Scientist: The surface this nanobody covers is a patch of helices and loops on a bacterial DUF2200 domain-containing protein.

Target: MRQSVFDMKFAKIYPALVQKAERKGRIRAEVDEITAWLTGYSFTQIEEALSSDITYGDFLSNAPAYNSRAELIKGKVCGVQVETIEDPLMKRVRQLDKLVDELAKGKSLEEIKR

Starting nanobody: QWQLVESGGGLVQAGGSLRLSCTASGFSIKYLRMGWYRQTAGNEREWVALIGSFGTTNYADSVKGRFTISRDNAKNTVYLQMNSLKPEDTAVYYCTASTGIFGRGGASLYWGQGTPVTVSS

The two are predicted to dock like this:
Amino acid sequence: MRQSVFDMKFAKIYPALVQKAERKGRIRAEVDEITAWLTGYSFTQIEEALSSDITYGDFLSNAPAYNSRAELIKGKVCGVQVETIEDPLMKRVRQLDKLVDELAKGKSLEEIKR
Amino acid sequence: QWQLVESGGGLVQAGGSLRLSCTASGFSIKYLRMGWYRQTAGNEREWVALIGSFGTTNYADSVKGRFTISRDNAKNTVYLQMNSLKPEDTAVYYCTASTGIFGRGGASLYWGQGTPVTVSS
């Protein structure tokens, strides 16, 4: 459910995203890099968020400089076309999902960072 | 340069235990998936255990419940606790680090030199 994902702790969600990439031989540093690119958080701020009780919804909505090029993220992930999502916060969820999916599928960081 | 140095191998009787260690130098393991592979004579290396950067573990069926992989990022070290050892666990054990080298559709593994383990009946 959309409500349950927003209320889950970032510290529970982010390791699962990293694990998805690690299963395909990518590394955590790459997930950190695409997350920083997308949200504007620094690596230090991501570590701070991981050490806190912040929800995933608050992590995404409080992003200090969410990348305007995120609108170029298109295509299917989790059975949904990302560009068609109307709810702004759910779109941010799926935009990060799409970038992690692209990592897992072998795309370079240069290709992922639009 | 990057090095992975395994230790703790040796000769042990069936039913016994060993603890393997793998210390990295030249890089931090904090952000890497680490693992153990083993190679028996005449066979290809086989996966034994993996541990993700956030501590998620996975085990080959043949060792599940008997082996435990762990990491200590402060010591830059990965461990493999091997309990209830069987003669078929006899192998050279290799520590691995996922390197994240791209361009081939996946990461390469960096390998240690290996530490031999012999389990006698």
């Amino acid at each position: 459910m959309r409500q349950s994902v927003f209320d889950m702790k970032f510290a529970k969600i982010y390791p699962a995203l990293v694990q998805k990439a690690e299963r395909k031989g990518r590394i955590r540093a790459e997930v950190d890099e695409i997350t920083a690119w997308l949200t504007g958080y620094s690596f230090t701020q991501i570590e701070e968020a991981l050490s806190s009780d912040i929800t995933y919804g608050d992590f995404l909505s409080n992003a200090p400089a969410y990348n305007s090029r995120a609108e170029l993220i298109k295509g299917k992930v989790c059975g949904v076309q990302v560009e068609t999502i109307e709810d702004p916060l759910m779109k941010r969820v799926r935009q990060l999902d799409k970038l992690v999916d692209e990592l897992a599928k072998g795309k370079s960081l240069e290709e992922i960072k639009r | 340069q990057w090095q992975l140095v395994e230790s703790g191998g040796g000769l042990v009787q069936a039913g016994g235990s060993l603890r393997l260690s793998c210390t990295a130098s030249g890089f931090s393991i904090k952000y890497l998936r680490m693992g153990w592979y083993r190679q028996t004579a005449g066979n290809e290396r086989e996966w034994v255990a993996l541990i993700g950067s956030f501590g998620t573990t996975n085990y080959a069926d043949s060792v599940k419940g008997r082996f435990t992989i762990s990491r200590d990022n402060a010591k830059n070290t990965v461990y493999l606790q091997m309990n209830s050892l069987k003669p078929e666990d006899t192998a050279v054990y290799y520590c691995t680090a996922s390197t994240g080298i791209f361009g081939r559709g996946g990461a390469s593994l960096y390998w240690g030199q290996g530490t031999p383990v012999t389990v006698s009946s």

Numbering each chain sequentially, without an antibody scheme, what touches what?

Colleague: In the binder's CDR1, Y31, L32 and R33 meet target R28, I27 and E22, respectively. CDR2 lies against the helices, while CDR3 reaches the loop around target G25. All these structures and outcomes are computed, and none has been measured experimentally.

Scientist: Call the best design so far the parent. True or false: a variant with F54S and F102M binds about as well?

Colleague: False; predicted binding is far worse. Binder F54 nestles among target P15, V18, R28 and L50, and F102 rests against target R26. The variant has no reliable pose. Losing aromatic packing may explain that, but the edits cannot be separated.

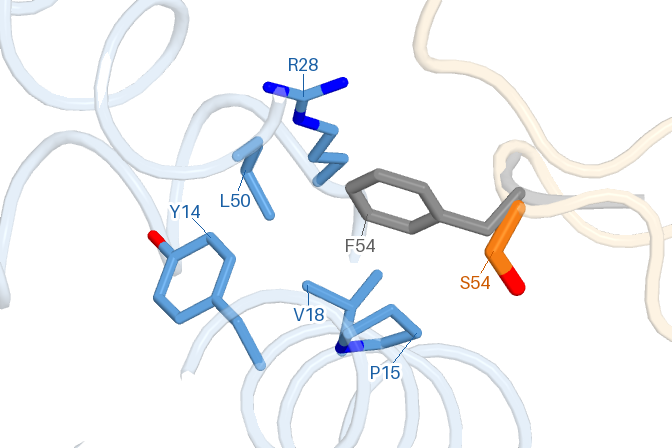
F54S overlaid on the parent's pose near target P15, V18, R28 and L50, with the old side chain gray, the new orange and target residues blue. Dashes in these pictures mark polar contacts in a single prediction; the text counts only contacts that most of the models share.

Scientist: With F54M and G100Y, would the complex be more or less stable?

Colleague: Far less stable, as modelled, with no dependable pose. Methionine is hydrophobic but lacks F54's flat ring, and tyrosine may crowd target G25, I27 and E30, which binder G100 only grazes. Either could be responsible.

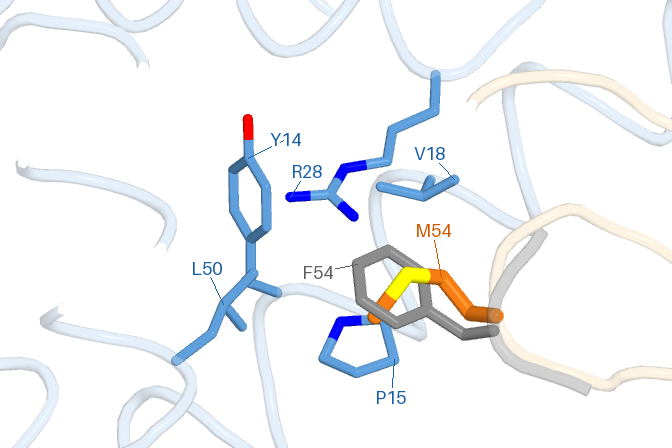
F54M near target P15, V18, R28 and L50.

Scientist: Would T99V bind any differently?

Colleague: Essentially no differently, by prediction. Both side chains just brush target I27, so the threonine hydroxyl seems dispensable. The parent stays.

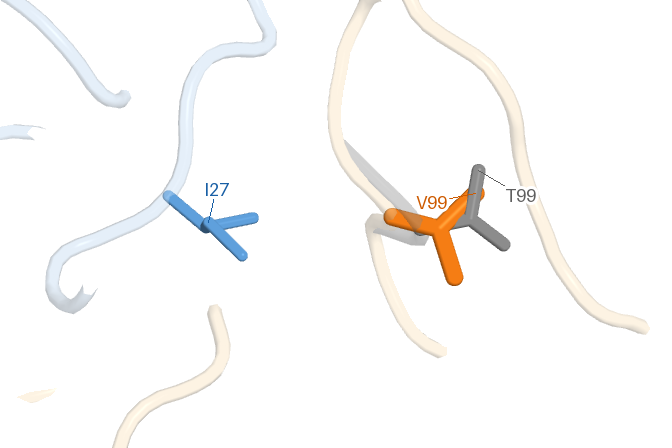
T99V beside target I27.

Scientist: Suppose I claim that G52N with F102N matches the parent.

Colleague: True, predicted binding is about equal. Binder 52 goes from skimming target E22 to packing and hydrogen bonding with it, while 102 leaves target R26 and grazes E30. The pose shifts: binder S53 trades its hydrogen bonds to target E22 for bonding to R28, binder T56 leaves target Q19, and binder A107 gains a backbone bond with target G25. Gains and losses appear to cancel, and neither edit is kept.

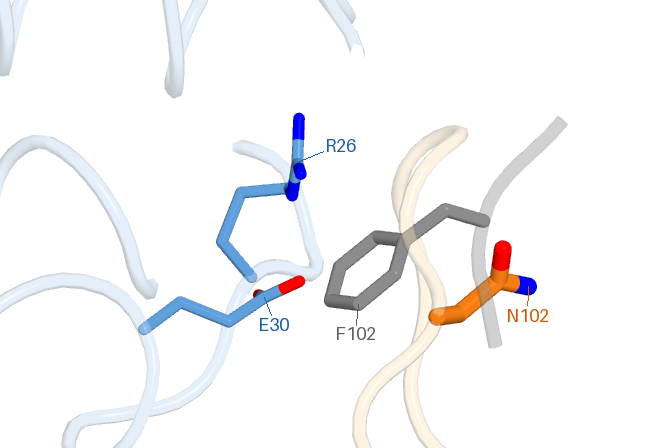
F102N with target R26 and E30.

Scientist: Would K30V make the complex more or less stable?

Colleague: Less stable, in the prediction. Binder K30 only just reaches target E47, and the variant cannot be placed reliably. So faint a contact does not explain the loss.

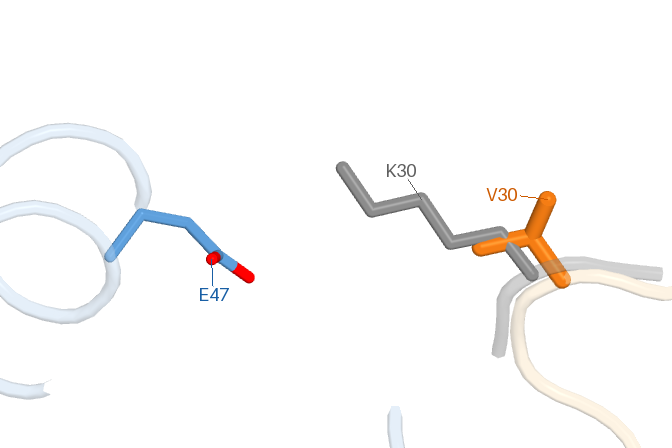
K30V near target E47.

Scientist: Does L32I change binding?

Colleague: Yes, it is expected to weaken. Binder L32 sits against target I27, and the variant's pose is uncertain. Isoleucine branches nearer the backbone, so shape may matter beyond hydrophobicity.

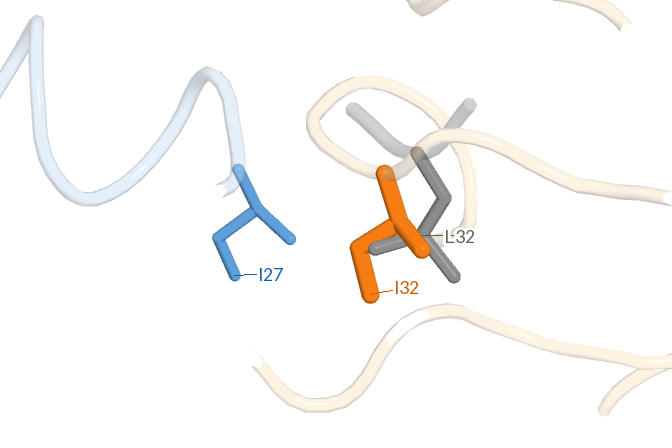
L32I beside target I27.

Scientist: True or false: G100S with F102E binds like the parent?

Colleague: False; it is predicted to bind better and becomes the parent. Where glycine made glancing contact, S100 packs against target I27 and hydrogen bonds to E30. Binder 102 gives up target R26 and finds no steady partner. A small hydroxyl suits the nearby carboxylate, though neither edit can take sole credit.

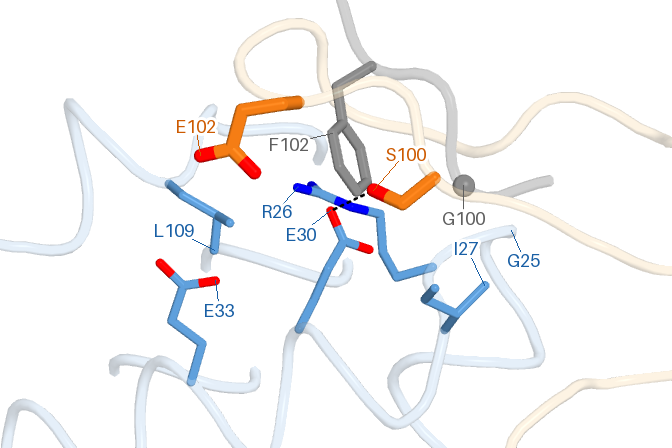
G100S and F102E with target G25, R26, I27 and E30.

Scientist: Do S53Y and T99W raise or lower stability?

Colleague: They sharply lower computed stability. Binder S53 hydrogen bonds to target E22 through backbone and side chain, while T99 brushes target I27. No clear pose emerges with the large rings; either might be too bulky.

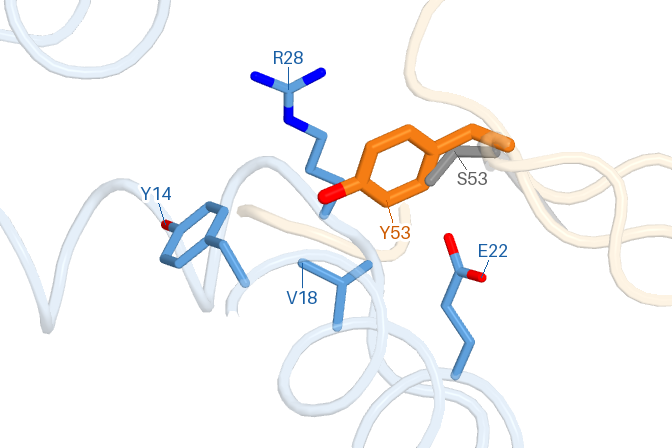
S53Y overlaid on the parent's pose near target Y14, V18, E22 and R28.

Scientist: Would S53I make a difference?

Colleague: Yes, predicted binding is far weaker, with no trustworthy pose. Isoleucine has no hydroxyl for target E22 and probably puts hydrophobic bulk against its charge.

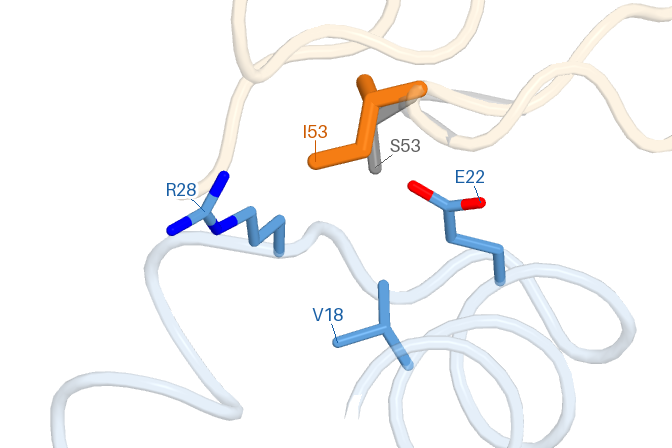
S53I overlaid on the parent's pose near target V18, E22 and R28.

Scientist: My claim is that G52K binds about as well as the parent.

Colleague: False; it is modelled as far worse. Binder G52 skims target E22, and the variant's placement is unresolved. Lysine might seem to suit glutamate, but its length, or repulsion from target R23, may interfere. The shorter, neutral asparagine is tolerated alongside F102N.

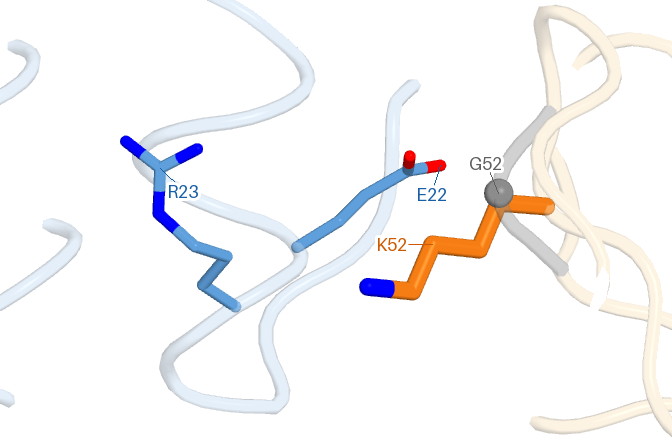
G52K near target E22 and R23.

Scientist: Is the complex more or less stable with S53Y alone?

Colleague: Far less stable, by prediction, so this edit does harm without T99W. The pose is again uncertain. Tyrosine has a hydroxyl, but presumably holds it too far out to replace serine's bond to target E22.

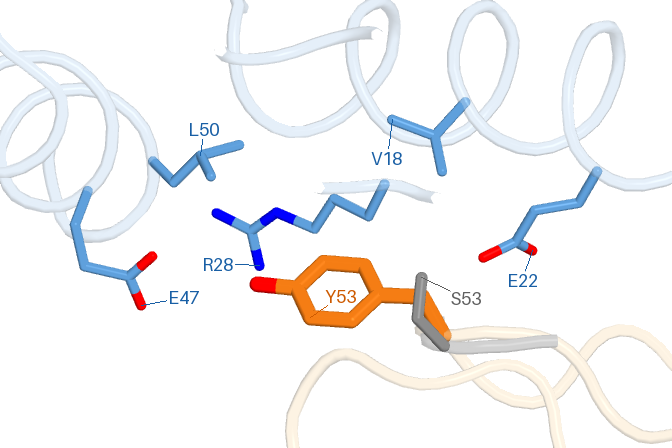
S53Y overlaid on the parent's pose near target V18, E22, R28, E47 and L50.

Scientist: Would G105D alter binding?

Colleague: Hardly, as computed, and it is not kept. Binder G105 lightly touches target R26 and G106; aspartate only grazes the latter and gains no firm partner.

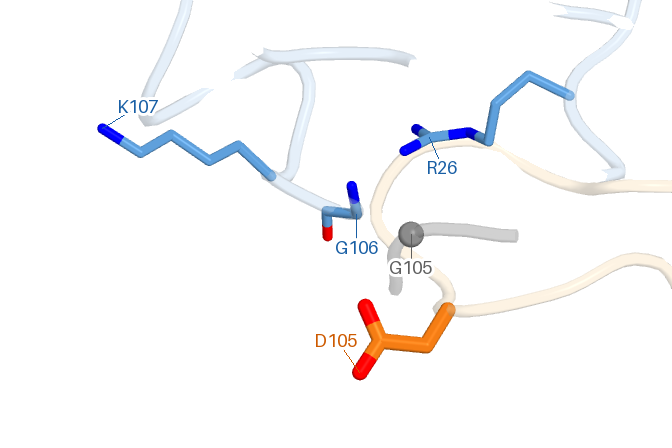
G105D with target R26, G106 and K107.

Scientist: True or false: G105Q and the parent bind about equally?

Colleague: False; predicted binding improves, and the edit is carried forward. In place of glycine's light contacts, binder Q105 packs against target K105 and hydrogen bonds to its backbone. Binder S53 also regains packing against target R28. Glutamine is longer than aspartate and can donate hydrogen bonds, which may explain the difference.

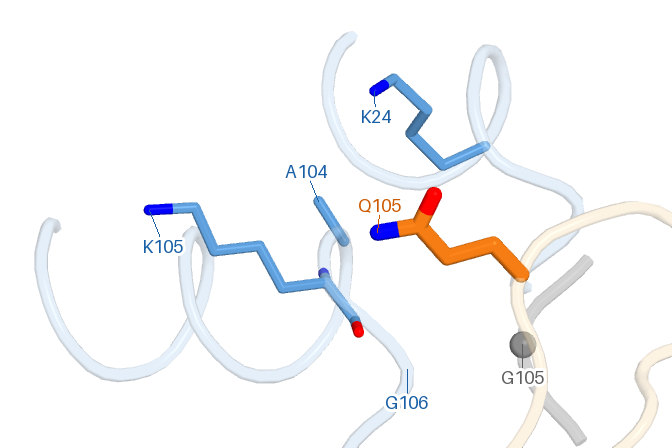
G105Q near target K24, A104, K105 and G106, with the old binder overlaid on the new pose.

Scientist: If I101N goes in, is the complex more or less stable?

Colleague: Far more stable, in the prediction, making this the parent. Binder I101 has no steady contact. N101 hydrogen bonds to the backbone of target K24, packs against G25 and bonds with it backbone to backbone. Binder A107 loses its packing on target G25, but securing the exposed backbone apparently outweighs that.

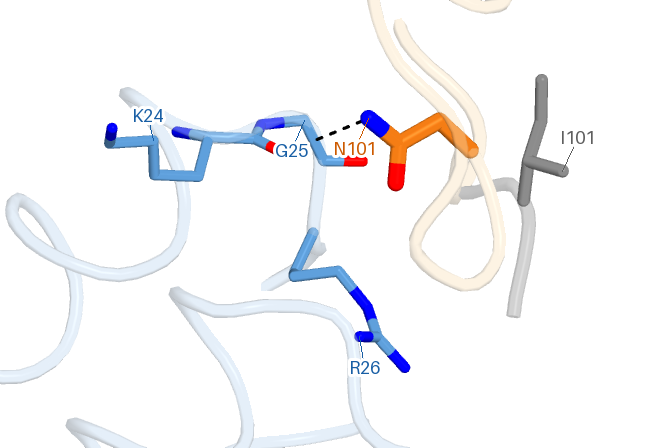
I101N with target K24, G25 and R26.

Scientist: Would R33P with G103S bind any differently?

Colleague: Yes, far more weakly, as modelled. Binder R33 packs against target E22 and bonds to its backbone; proline touches target E22 and I27 but cannot donate that bond. Binder 103 loses its faint contact with target R26 and G106. The pose shifts, bringing binder N58 against target R23 but breaking the salt bridge binder K30 now makes with target E47. The bonds from binder S100 to target E30 and from N101 to target K24 also go. Either edit could be the cause.

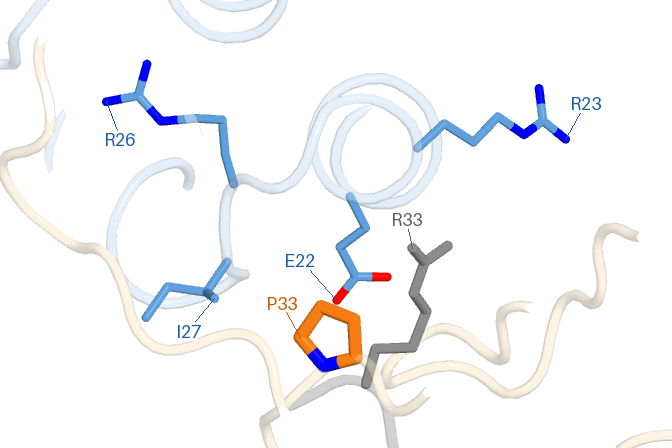
R33P with target E22, R23, R26 and I27.

Scientist: Is it true that K30N binds about as well as the parent?

Colleague: True, by prediction, and the parent stays. N30 loses the salt bridge to target E47 and has no lasting contact. The bridge therefore seems optional, and K30V's penalty may reflect valine's branching or hydrophobicity, although the parents differ.

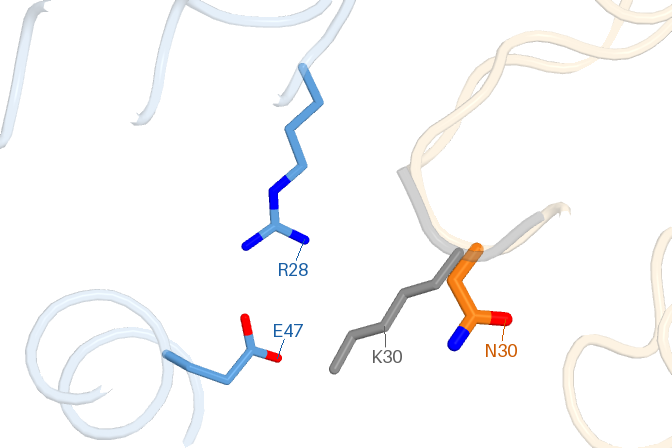
K30N near target R28 and E47.

Scientist: Would G103Y leave the complex more or less stable?

Colleague: Far less stable, as computed. Binder G103 grazes target R26 and G106, whereas tyrosine finds no steady partner. Binder N101 also loses its bond to target K24 and its packing on G25. Glycine may permit the loop shape that positions that asparagine.

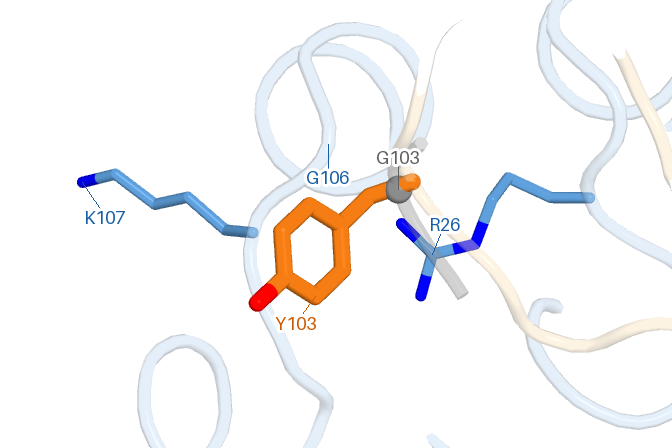
G103Y near target R26, G106 and K107.

Scientist: Which variant ranks highest overall?

Colleague: The one carrying G100S, I101N, F102E and G105Q. It is predicted to bind far better than the start, with a confidently modelled interface.

Its sequence: QWQLVESGGGLVQAGGSLRLSCTASGFSIKYLRMGWYRQTAGNEREWVALIGSFGTTNYADSVKGRFTISRDNAKNTVYLQMNSLKPEDTAVYYCTASTSNEGRQGASLYWGQGTPVTVSS

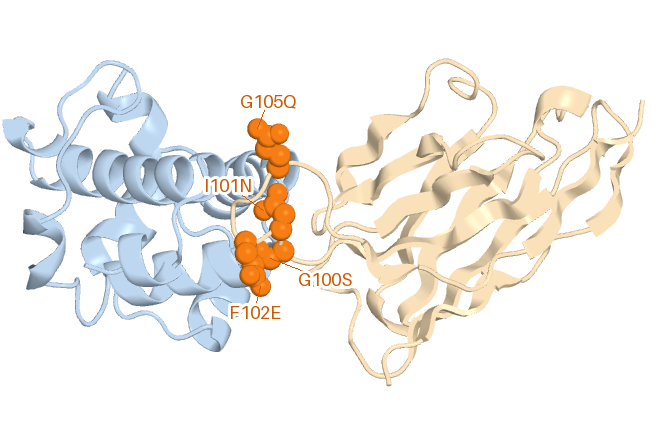
The whole final complex, with the target pale blue, the binder pale orange and side chains that differ from the start as orange spheres.

Scientist: So what does this target want from a binder?

Colleague: The predictions favor neutral polar side chains in CDR3 that reach the target's backbone: asparagine at 101 for target K24 and G25, and glutamine at 105 for target K105. Serine at 100 suits target E30, though its evidence comes paired with F102E. Around target E22, they favor a small hydrogen-bonding serine at binder 53 and probably arginine at 33. Packing comes from binder L32 on target I27, Y31 on target R28, and F54 among target P15, V18, R28 and L50, although Y31 is never varied and F54 changes only alongside other edits.

They disfavor bulk at binder 53, lysine at 52, tyrosine in place of glycine at 103, valine at 30 and isoleucine at 32. Charge pairing alone looks like a poor guide here; side-chain size and well-placed hydrogen bonds appear to matter more.